# Tuning a helical minibinder against a DUF503 protein

The target is a DUF503 domain-containing protein from a Clostridiales bacterium: MMHLLVVTASLRAPWCTSLKDKRSVVKPLVQKIRQQFNVSANESGHQDSHTMMEITIAGLSFDTASGDSLNEALYGFIQRNTQAEIIAWDAEYR

The starting binder is an 85-residue miniprotein: NSEIETLELYLYFHRETLRDLKREFRDIAAAIRALAAVINKSKEAKRQYNKDRRERRQIKQQIKKVKRNIKQVIDVLKALKKASQ

Predicted complex (target, then binder):
């Protein structure tokens, strides 16, 4: 059965002291996600915060196993591709 | 139809990504124009100019990919809606 995996990931980069610093963290990460996966990805919250960011990622899933694999791959990819800390991870099938 | 609702949500997210990419394209194009004015005055400006041109190319490729995905989703939605009549 086709579902949409929607991930809302909250990350924290405590070393950032300006919005410019945060953009240098979040923008490359979002671009890498879009390049690596067949998903949509964009910053969706905490735009006014120097250290917090929220990224929403959406990808099609045709069964539970492939959706769970995508969710796990996204989590690991983000951990490997940023020094920012994942502080919340909300995965939902819609 | 749950498939139609799923694909309409996916289309919404792709349209949001396309909007963001178009904004990013405009921003990098402006940054490149500003750097072009001082490229001969600074080794670091030249380095950043070349880096930004590579990024602009990547953004343009991502825009093309998202537009293809949007078209594919729209085509599938049309077929599903027609079949459900």
């Amino acid at each position: 059965m086709m579902h949409l995996l929607v991930v809302t990931a909250s990350l924290r980069a405590p070393w950032c002291t300006s919005l410019k610093d945060k953009r240098s963290v979040v923008k490359p990460l979002v671009q890498k996600i879009r390049q690596q996966f067949n998903v949509s990805a964009n910053e969706s919250g905490h735009q006014d915060s120097h250290t917090m960011m929220e990224i929403t990622i959406a990808g099609l899933s045709f069964d539970t196993a492939s959706g769970d694999s995508l969710n796990e791959a996204l989590y690991g990819f983000i951990q490997r591709n940023t020094q920012a800390e994942i502080i919340a991870w909300d995965a939902e099938y819609r | 139809n749950s498939e139609i609702e799923t694909l309409e949500l996916y289309l919404y997210f792709h349209r949001e990504t396309l909007r963001d990419l178009k904004r990013e394209f405009r921003d990098i194009a402006a940054a490149i124009r500003a750097l072009a004015a001082v490229i001969n005055k600074s080794k670091e400006a030249k380095r950043q100019y070349n880096k930004d041109r590579r990024e602009r190319r990547q953004i343009k490729q991502q825009i093309k990919k998202v537009k293809r995905n949007i078209k594919q989703v729209i085509d599938v939605l049309k077929a599903l809606k027609k079949a459900s009549q």

The binder's first helix lies across the target's strands, including the nonpolar Leu4, Val6, Ala58 and Leu60. Its second helix meets the target's helical Arg34 and the loop around Asn38.

Nothing here is measured in a lab; structures and outcomes alike are computed. Each variant is built from, and compared with, the current lead, the best design so far. All substitutions are in the binder.

## Y10E

Q: Which way does Y10E shift predicted affinity?

A: Neither way; it likely stays about level. On the first helix, Tyr10 rests against the target's Leu4 and Leu60 and hydrogen-bonds to the Asn38 backbone. Glutamate loses that bond but still reaches both leucines, perhaps with its nonpolar stem. The starting design remains the lead.

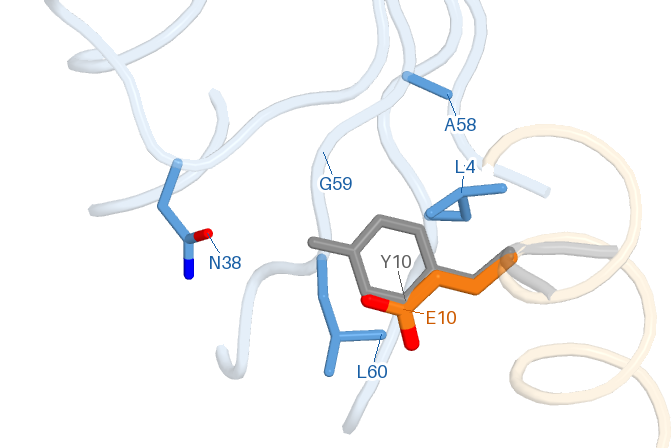
Y10E near target Leu4, Asn38 and Leu60, with the old side chain gray, the new one orange and target residues blue. In every panel, a dashed line is a polar contact in that particular model; the discussion ignores those that don't recur across predictions.

## Q62L

Q: What does Q62L do to modelled binding?

A: It strengthens it. On the second helix, Gln62 leans on the target's Arg34, while leucine meets both Arg34 and Gln35, plausibly covering the greasy stems of those polar residues. Binder Asp20 also gains a salt bridge to Arg34, though Tyr10 loses its hydrogen bond. This variant becomes the current lead.

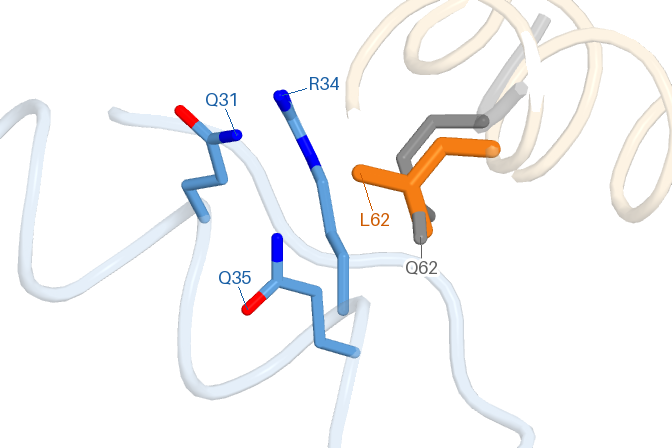
Q62L beside target Gln31, Arg34 and Gln35.

## E3A, Q58L, K65M and N69K

Q: Would E3A, Q58L, K65M and N69K together be a step backward?

A: Yes, predicted binding worsens. Leu58 gains contact with the target's Gln35, but Ala3 only grazes its Met2. Methionine cannot replace Lys65's hydrogen bonds to the target backbone at Arg34 and Phe37, and Lys69 drops the bond to Asn38. These polar losses may outweigh the added packing.

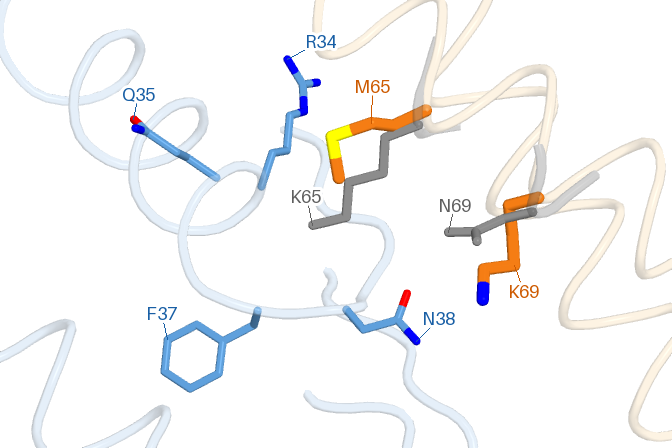
K65M and N69K by target Arg34, Phe37 and Asn38.

## E3D, F13R, D20P and E55M

Q: After E3D, F13R, D20P and E55M, is binding expected to be more or less avid?

A: Far less, and no reliable complex emerges. Arginine puts a charge where Phe13 sits against the target's Leu4, Val6, Thr56 and Ala58. Proline removes Asp20's means of pairing with target Arg34 and may kink the first helix. Either could be responsible.

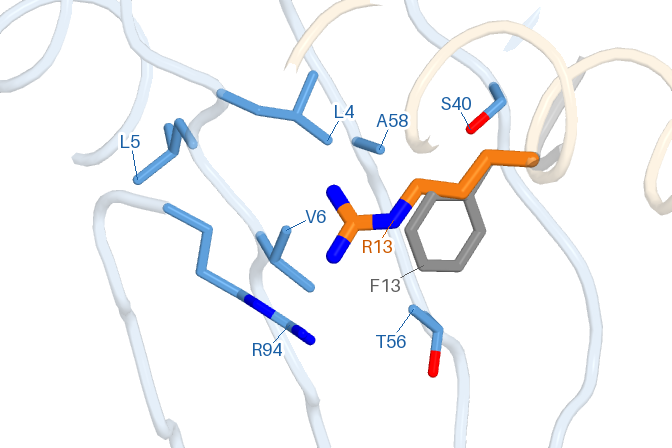
F13R laid onto the lead's pose, near target Leu4, Val6, Thr56 and Ala58.

## E3Q, E16D, L21F and D27S

Q: In which direction do E3Q, E16D, L21F and D27S move predicted affinity?

A: Sharply downward. Gln3 and Asp16 still reach the target's Met2 and Asn42, and Ser27 stays clear. Phe21 presses on target Arg34, which Leu21 only brushes. Binder Asp20 and Glu24 lose their salt bridges to that arginine, and Thr17 its bond to target Ala41. The bulky ring may disturb this network, though its effect is not isolated.

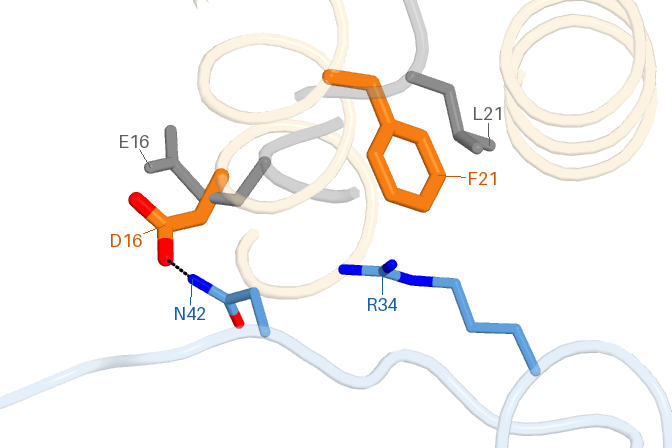
L21F and E16D with target Arg34 and Asn42.

## Y10F, H14S, D20E and L62K

Q: What do Y10F, H14S, D20E and L62K do to modelled binding?

A: They weaken it greatly. Phe10 keeps the target's Leu4 and Leu60, and Glu20 keeps the Arg34 bridge, but Ser14 scarcely reaches Ser40. Lys62 gives up target Gln35 and bonds to the Arg34 backbone, while binder Lys65 and Asn69 lose their hydrogen bonds. Possibly the new lysine displaces Lys65.

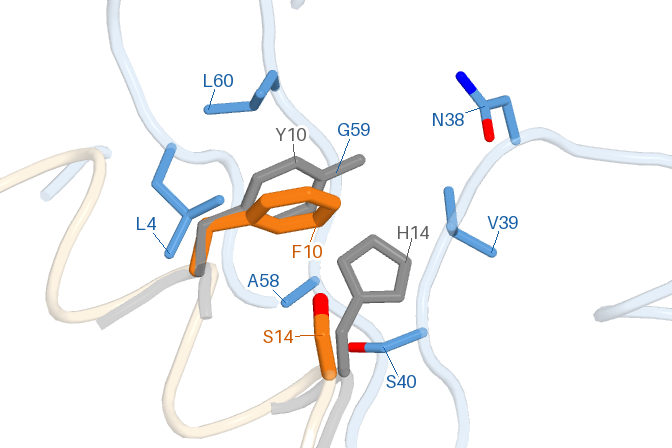
Y10F and H14S near target Leu4, Ser40 and Leu60.

## F13N, E16D, E55K and L62G

Q: Would F13N, E16D, E55K and L62G set the binder back?

A: Yes, predicted binding is far worse, and the placement is too uncertain to read contacts from. Small, polar asparagine replaces the ring covering the target's strands, and glycine removes the leucine beside its Arg34 and Gln35. Lost nonpolar contact on both helices is a plausible cause.

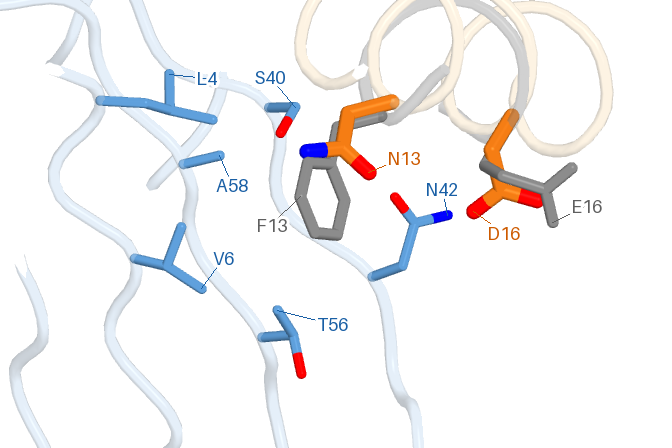
F13N and E16D laid onto the lead's pose, by target Leu4, Val6 and Asn42.

## H14T, L62Y, K65Q and N69T

Q: With H14T, L62Y, K65Q and N69T, is modelled binding more or less avid?

A: Less, it seems. Tyr62 hydrogen-bonds to the target's Gln35 but leaves Arg34, and Thr14 only skims Ser40. Gln65 and Thr69 make no lasting contact. Lys65's backbone bonds again vanish in a weaker variant, suggesting they matter without proving it.

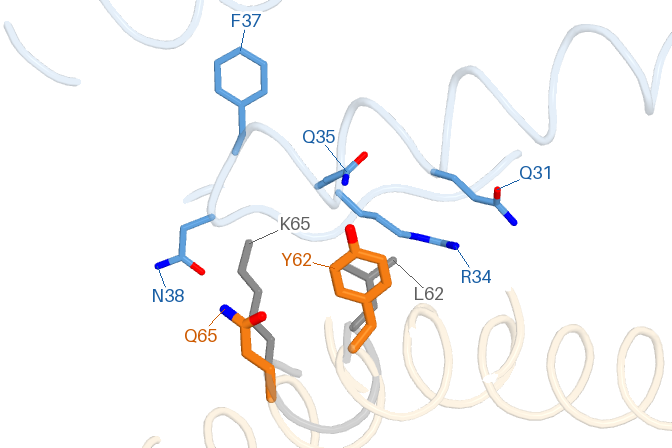
L62Y and K65Q beside target Arg34, Gln35 and Phe37.

## Y10V

Q: Which way does Y10V shift predicted affinity?

A: Downward. In the current lead, Tyr10 spans the target's Leu4, Gly59 and Leu60; valine reaches only Leu4. Binder Thr6, Leu7 and His14 also lose contacts. Since glutamate is tolerated in the starting design, reach may matter more here than greasiness.

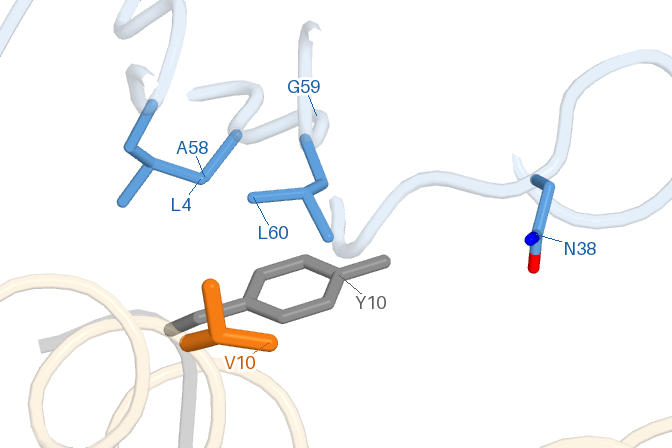
Y10V with target Leu4, Gly59 and Leu60.

## H14N, E16D, L62M and N69Q

Q: What do H14N, E16D, L62M and N69Q do to modelled binding?

A: Nothing notable. Flexible, nonpolar Met62 covers the target's Arg34 and Gln35 as leucine does, and Asp16 keeps the backbone bond to Asn42. Fading contacts at binder positions 14 and 69, and the loss of Asp20's salt bridge and Lys65's bond to target Phe37, carry no evident net cost. The lead is unchanged.

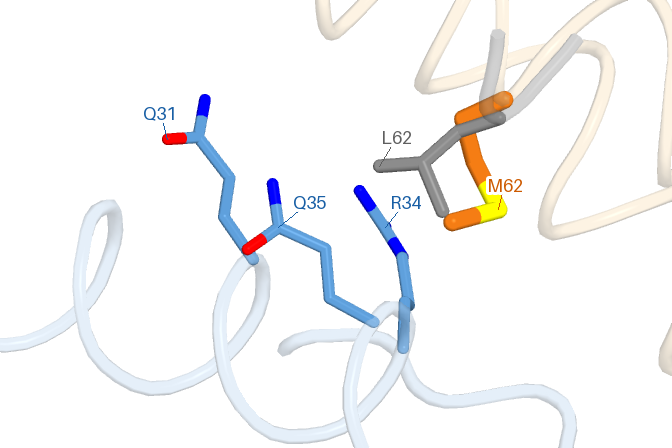
L62M next to target Gln31, Arg34 and Gln35.

## E3F, Y10E, F13N and Q58E

Q: Would E3F, Y10E, F13N and Q58E be a step backward?

A: Yes, a large one in the prediction, with no dependable binding mode. Both aromatic rings over the target's strands give way to polar groups. Y10E alone is tolerated earlier, so suspicion falls on F13N, although the other substitutions may contribute.

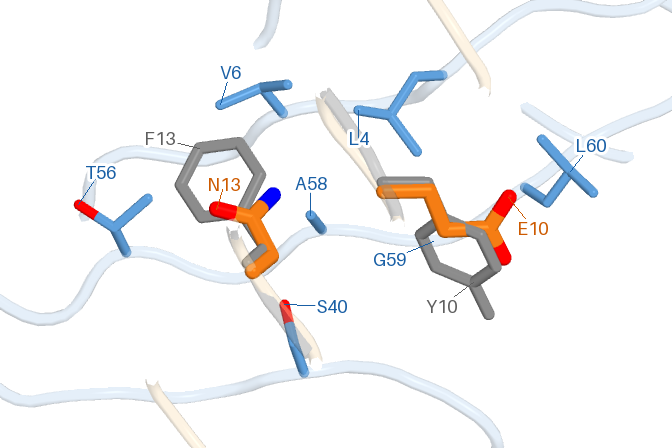
F13N and Y10E laid onto the lead's pose, over target Leu4, Val6, Ala58 and Leu60.

## Y10K, E16K, I59F and K65R

Q: After Y10K, E16K, I59F and K65R, is binding expected to be more or less avid?

A: Much less, and the binder finds no convincing position. Lys10 puts a charge by the target's leucines, Lys16 reverses one near its Asn42, and Phe59 and Arg65 add bulk. Extra positive charge may suit the Arg34 neighborhood poorly, but the cause is unresolved.

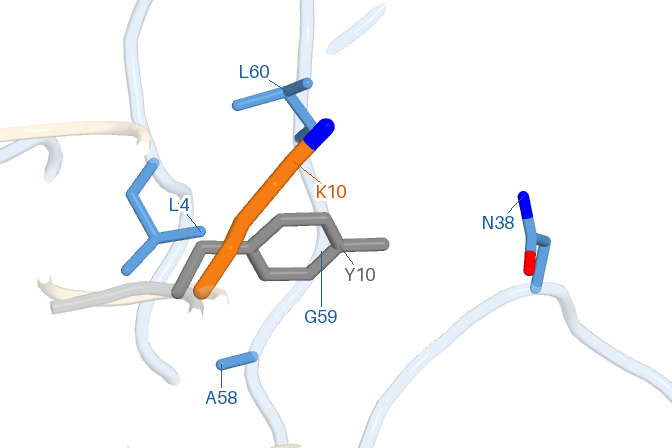
Y10K laid onto the lead's pose, near target Leu4, Asn38 and Leu60.

## E24D

Q: In which direction does E24D move predicted affinity?

A: Neither, really. On the first helix, Glu24 forms a salt bridge with the target's Arg34; the shorter aspartate pairs with its Lys27 instead. Trading one positive partner for another appears to break even, and the lead keeps Glu24.

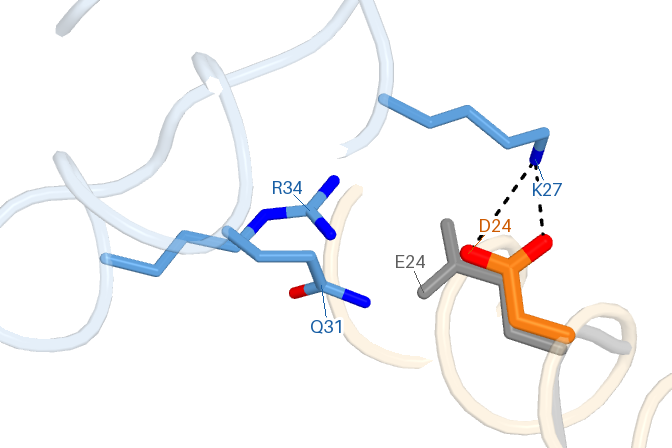
E24D with target Lys27, Gln31 and Arg34.

## N69S

Q: What does N69S do to modelled binding?

A: It holds steady. Asn69, on the second helix, hydrogen-bonds to the target's Asn38, which the shorter serine hardly reaches. The bond seems dispensable, perhaps because water can take its place. The lead stays as it is.

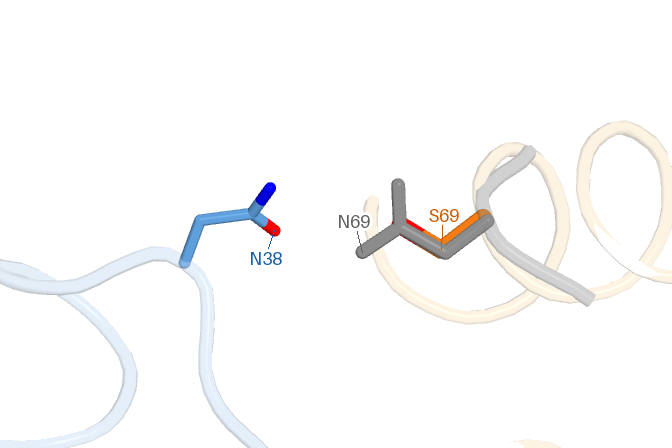
N69S beside target Asn38.

## T17D and D27Y

Q: Would T17D and D27Y set the binder back?

A: No, they are a predicted step forward. Asp17 keeps threonine's bond to the target's Ala41 backbone, loses the one to Asn42, and adds Ser40 contact and a salt bridge to Arg34. Tyr27 lies against target Arg23, where Asp27 has no lasting partner.

Binder Asp20 also gains a bridge to target Lys27, and Glu24 switches from Arg34 to Arg23. Broader pairing with this positive patch may explain the gain, though neither substitution is tested alone. Both enter the current lead.

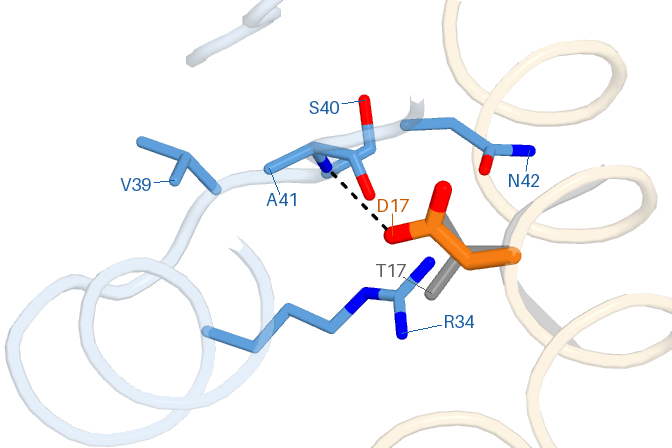
T17D among target Arg34, Ser40, Ala41 and Asn42.

## T6I, E55N, Q58E and N69S

Q: With T6I, E55N, Q58E and N69S, is modelled binding more or less avid?

A: More, it seems. Ile6 trades threonine's Leu4 contact and Arg94 backbone bond for packing against the target's Met2 and Arg94, keeping His3. On the second helix, Asn55 now hydrogen-bonds to target Gln31, and Glu58 to Gln31 and Gln35, whose amides make natural partners. Ser69 again lets go of Asn38; it is neutral alone, so the gain probably lies among the others. All four carry forward.

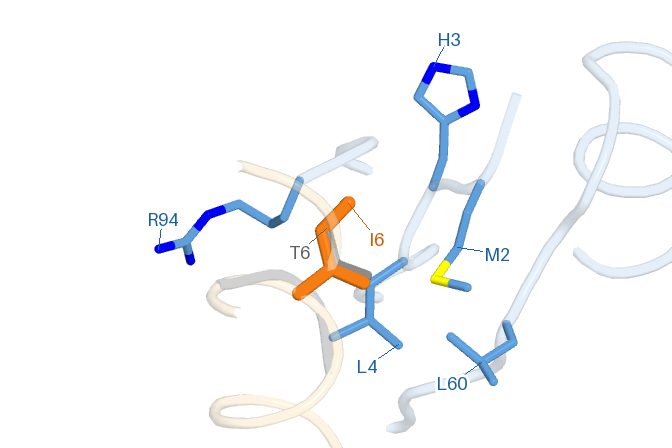
T6I near target Met2, His3, Leu4 and Arg94.

## D20N

Q: Which way does D20N shift predicted affinity?

A: Downward. Asp20 now bridges the target's Lys27 and Arg34. Asparagine, similar in size but neutral, loses both and hydrogen-bonds to Asn42 instead, while binder Glu16 and Asp17 also shed contacts. Charge appears to matter here in this lead, which keeps Asp20.

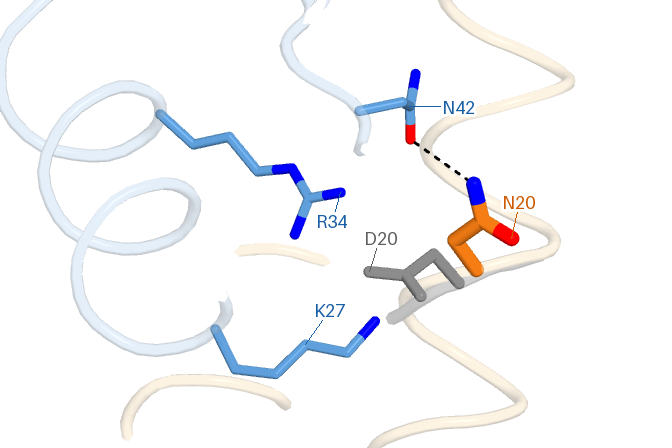
D20N with target Lys27, Arg34 and Asn42.

## E24P

Q: What does E24P do to modelled binding?

A: It weakens it severely. Glu24 forms salt bridges with the target's Arg23 and Lys27, whereas proline holds on to nothing, and binder Tyr27 leaves Arg23. New contacts at binder positions 6, 13 and 17 do not compensate. Unlike the tolerated aspartate, proline removes the charge and probably strains the helix.

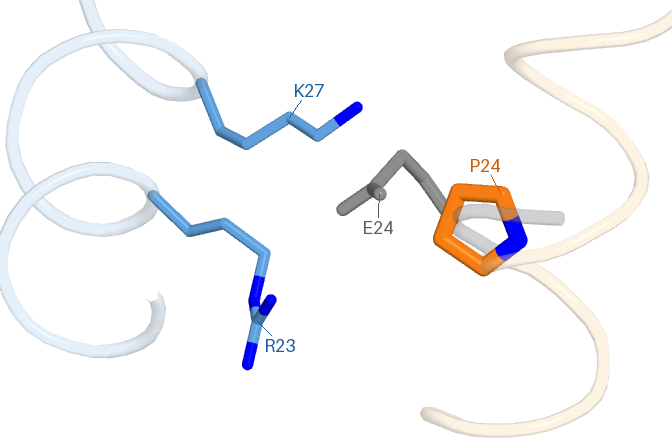
E24P beside target Arg23 and Lys27.

## What this target wants

The best design carries T6I, T17D, D27Y, E55N, Q58E, Q62L and N69S: NSEIEILELYLYFHREDLRDLKREFRYIAAAIRALAAVINKSKEAKRQYNKDRRNRREIKQLIKKVKRSIKQVIDVLKALKKASQ

Its interface is confidently modelled, and it is predicted to bind far better than the start.

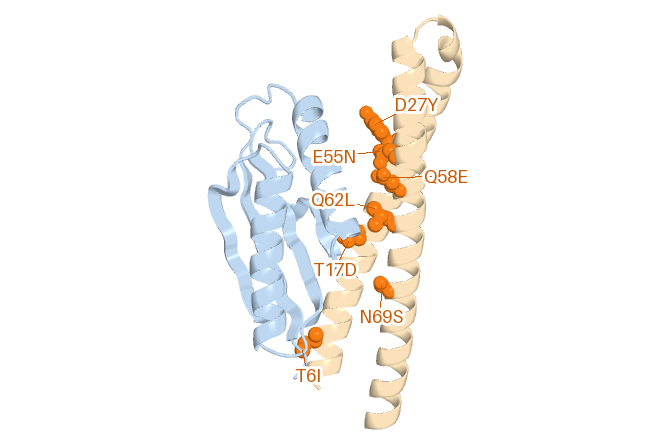
The final complex, with the target pale blue, the binder pale orange and side chains that differ from the start as orange spheres.

Over the target's strands, the predictions favor nonpolar cover from binder Ile6, Leu7, Leu9, Tyr10 and Phe13. Position 10 seems to need enough length to reach target Leu60. Every variant replacing Phe13 fares far worse, though always alongside other changes.

Facing the target's Arg23, Lys27 and Arg34, they favor acids at binder positions 17, 20 and 24, with Tyr27 alongside. On the second helix, they favor leucine or methionine at 62, hydrogen-bonding side chains at 55 and 58 for target Gln31 and Gln35, and Lys65 reaching the target's backbone. Position 69 is forgiving.

The predictions argue against proline within the first helix, a short side chain at 10 and neutralizing Asp20. More tentatively, they discourage polar residues at 13, bulk at 21 and added positive charge near the target's basic patch.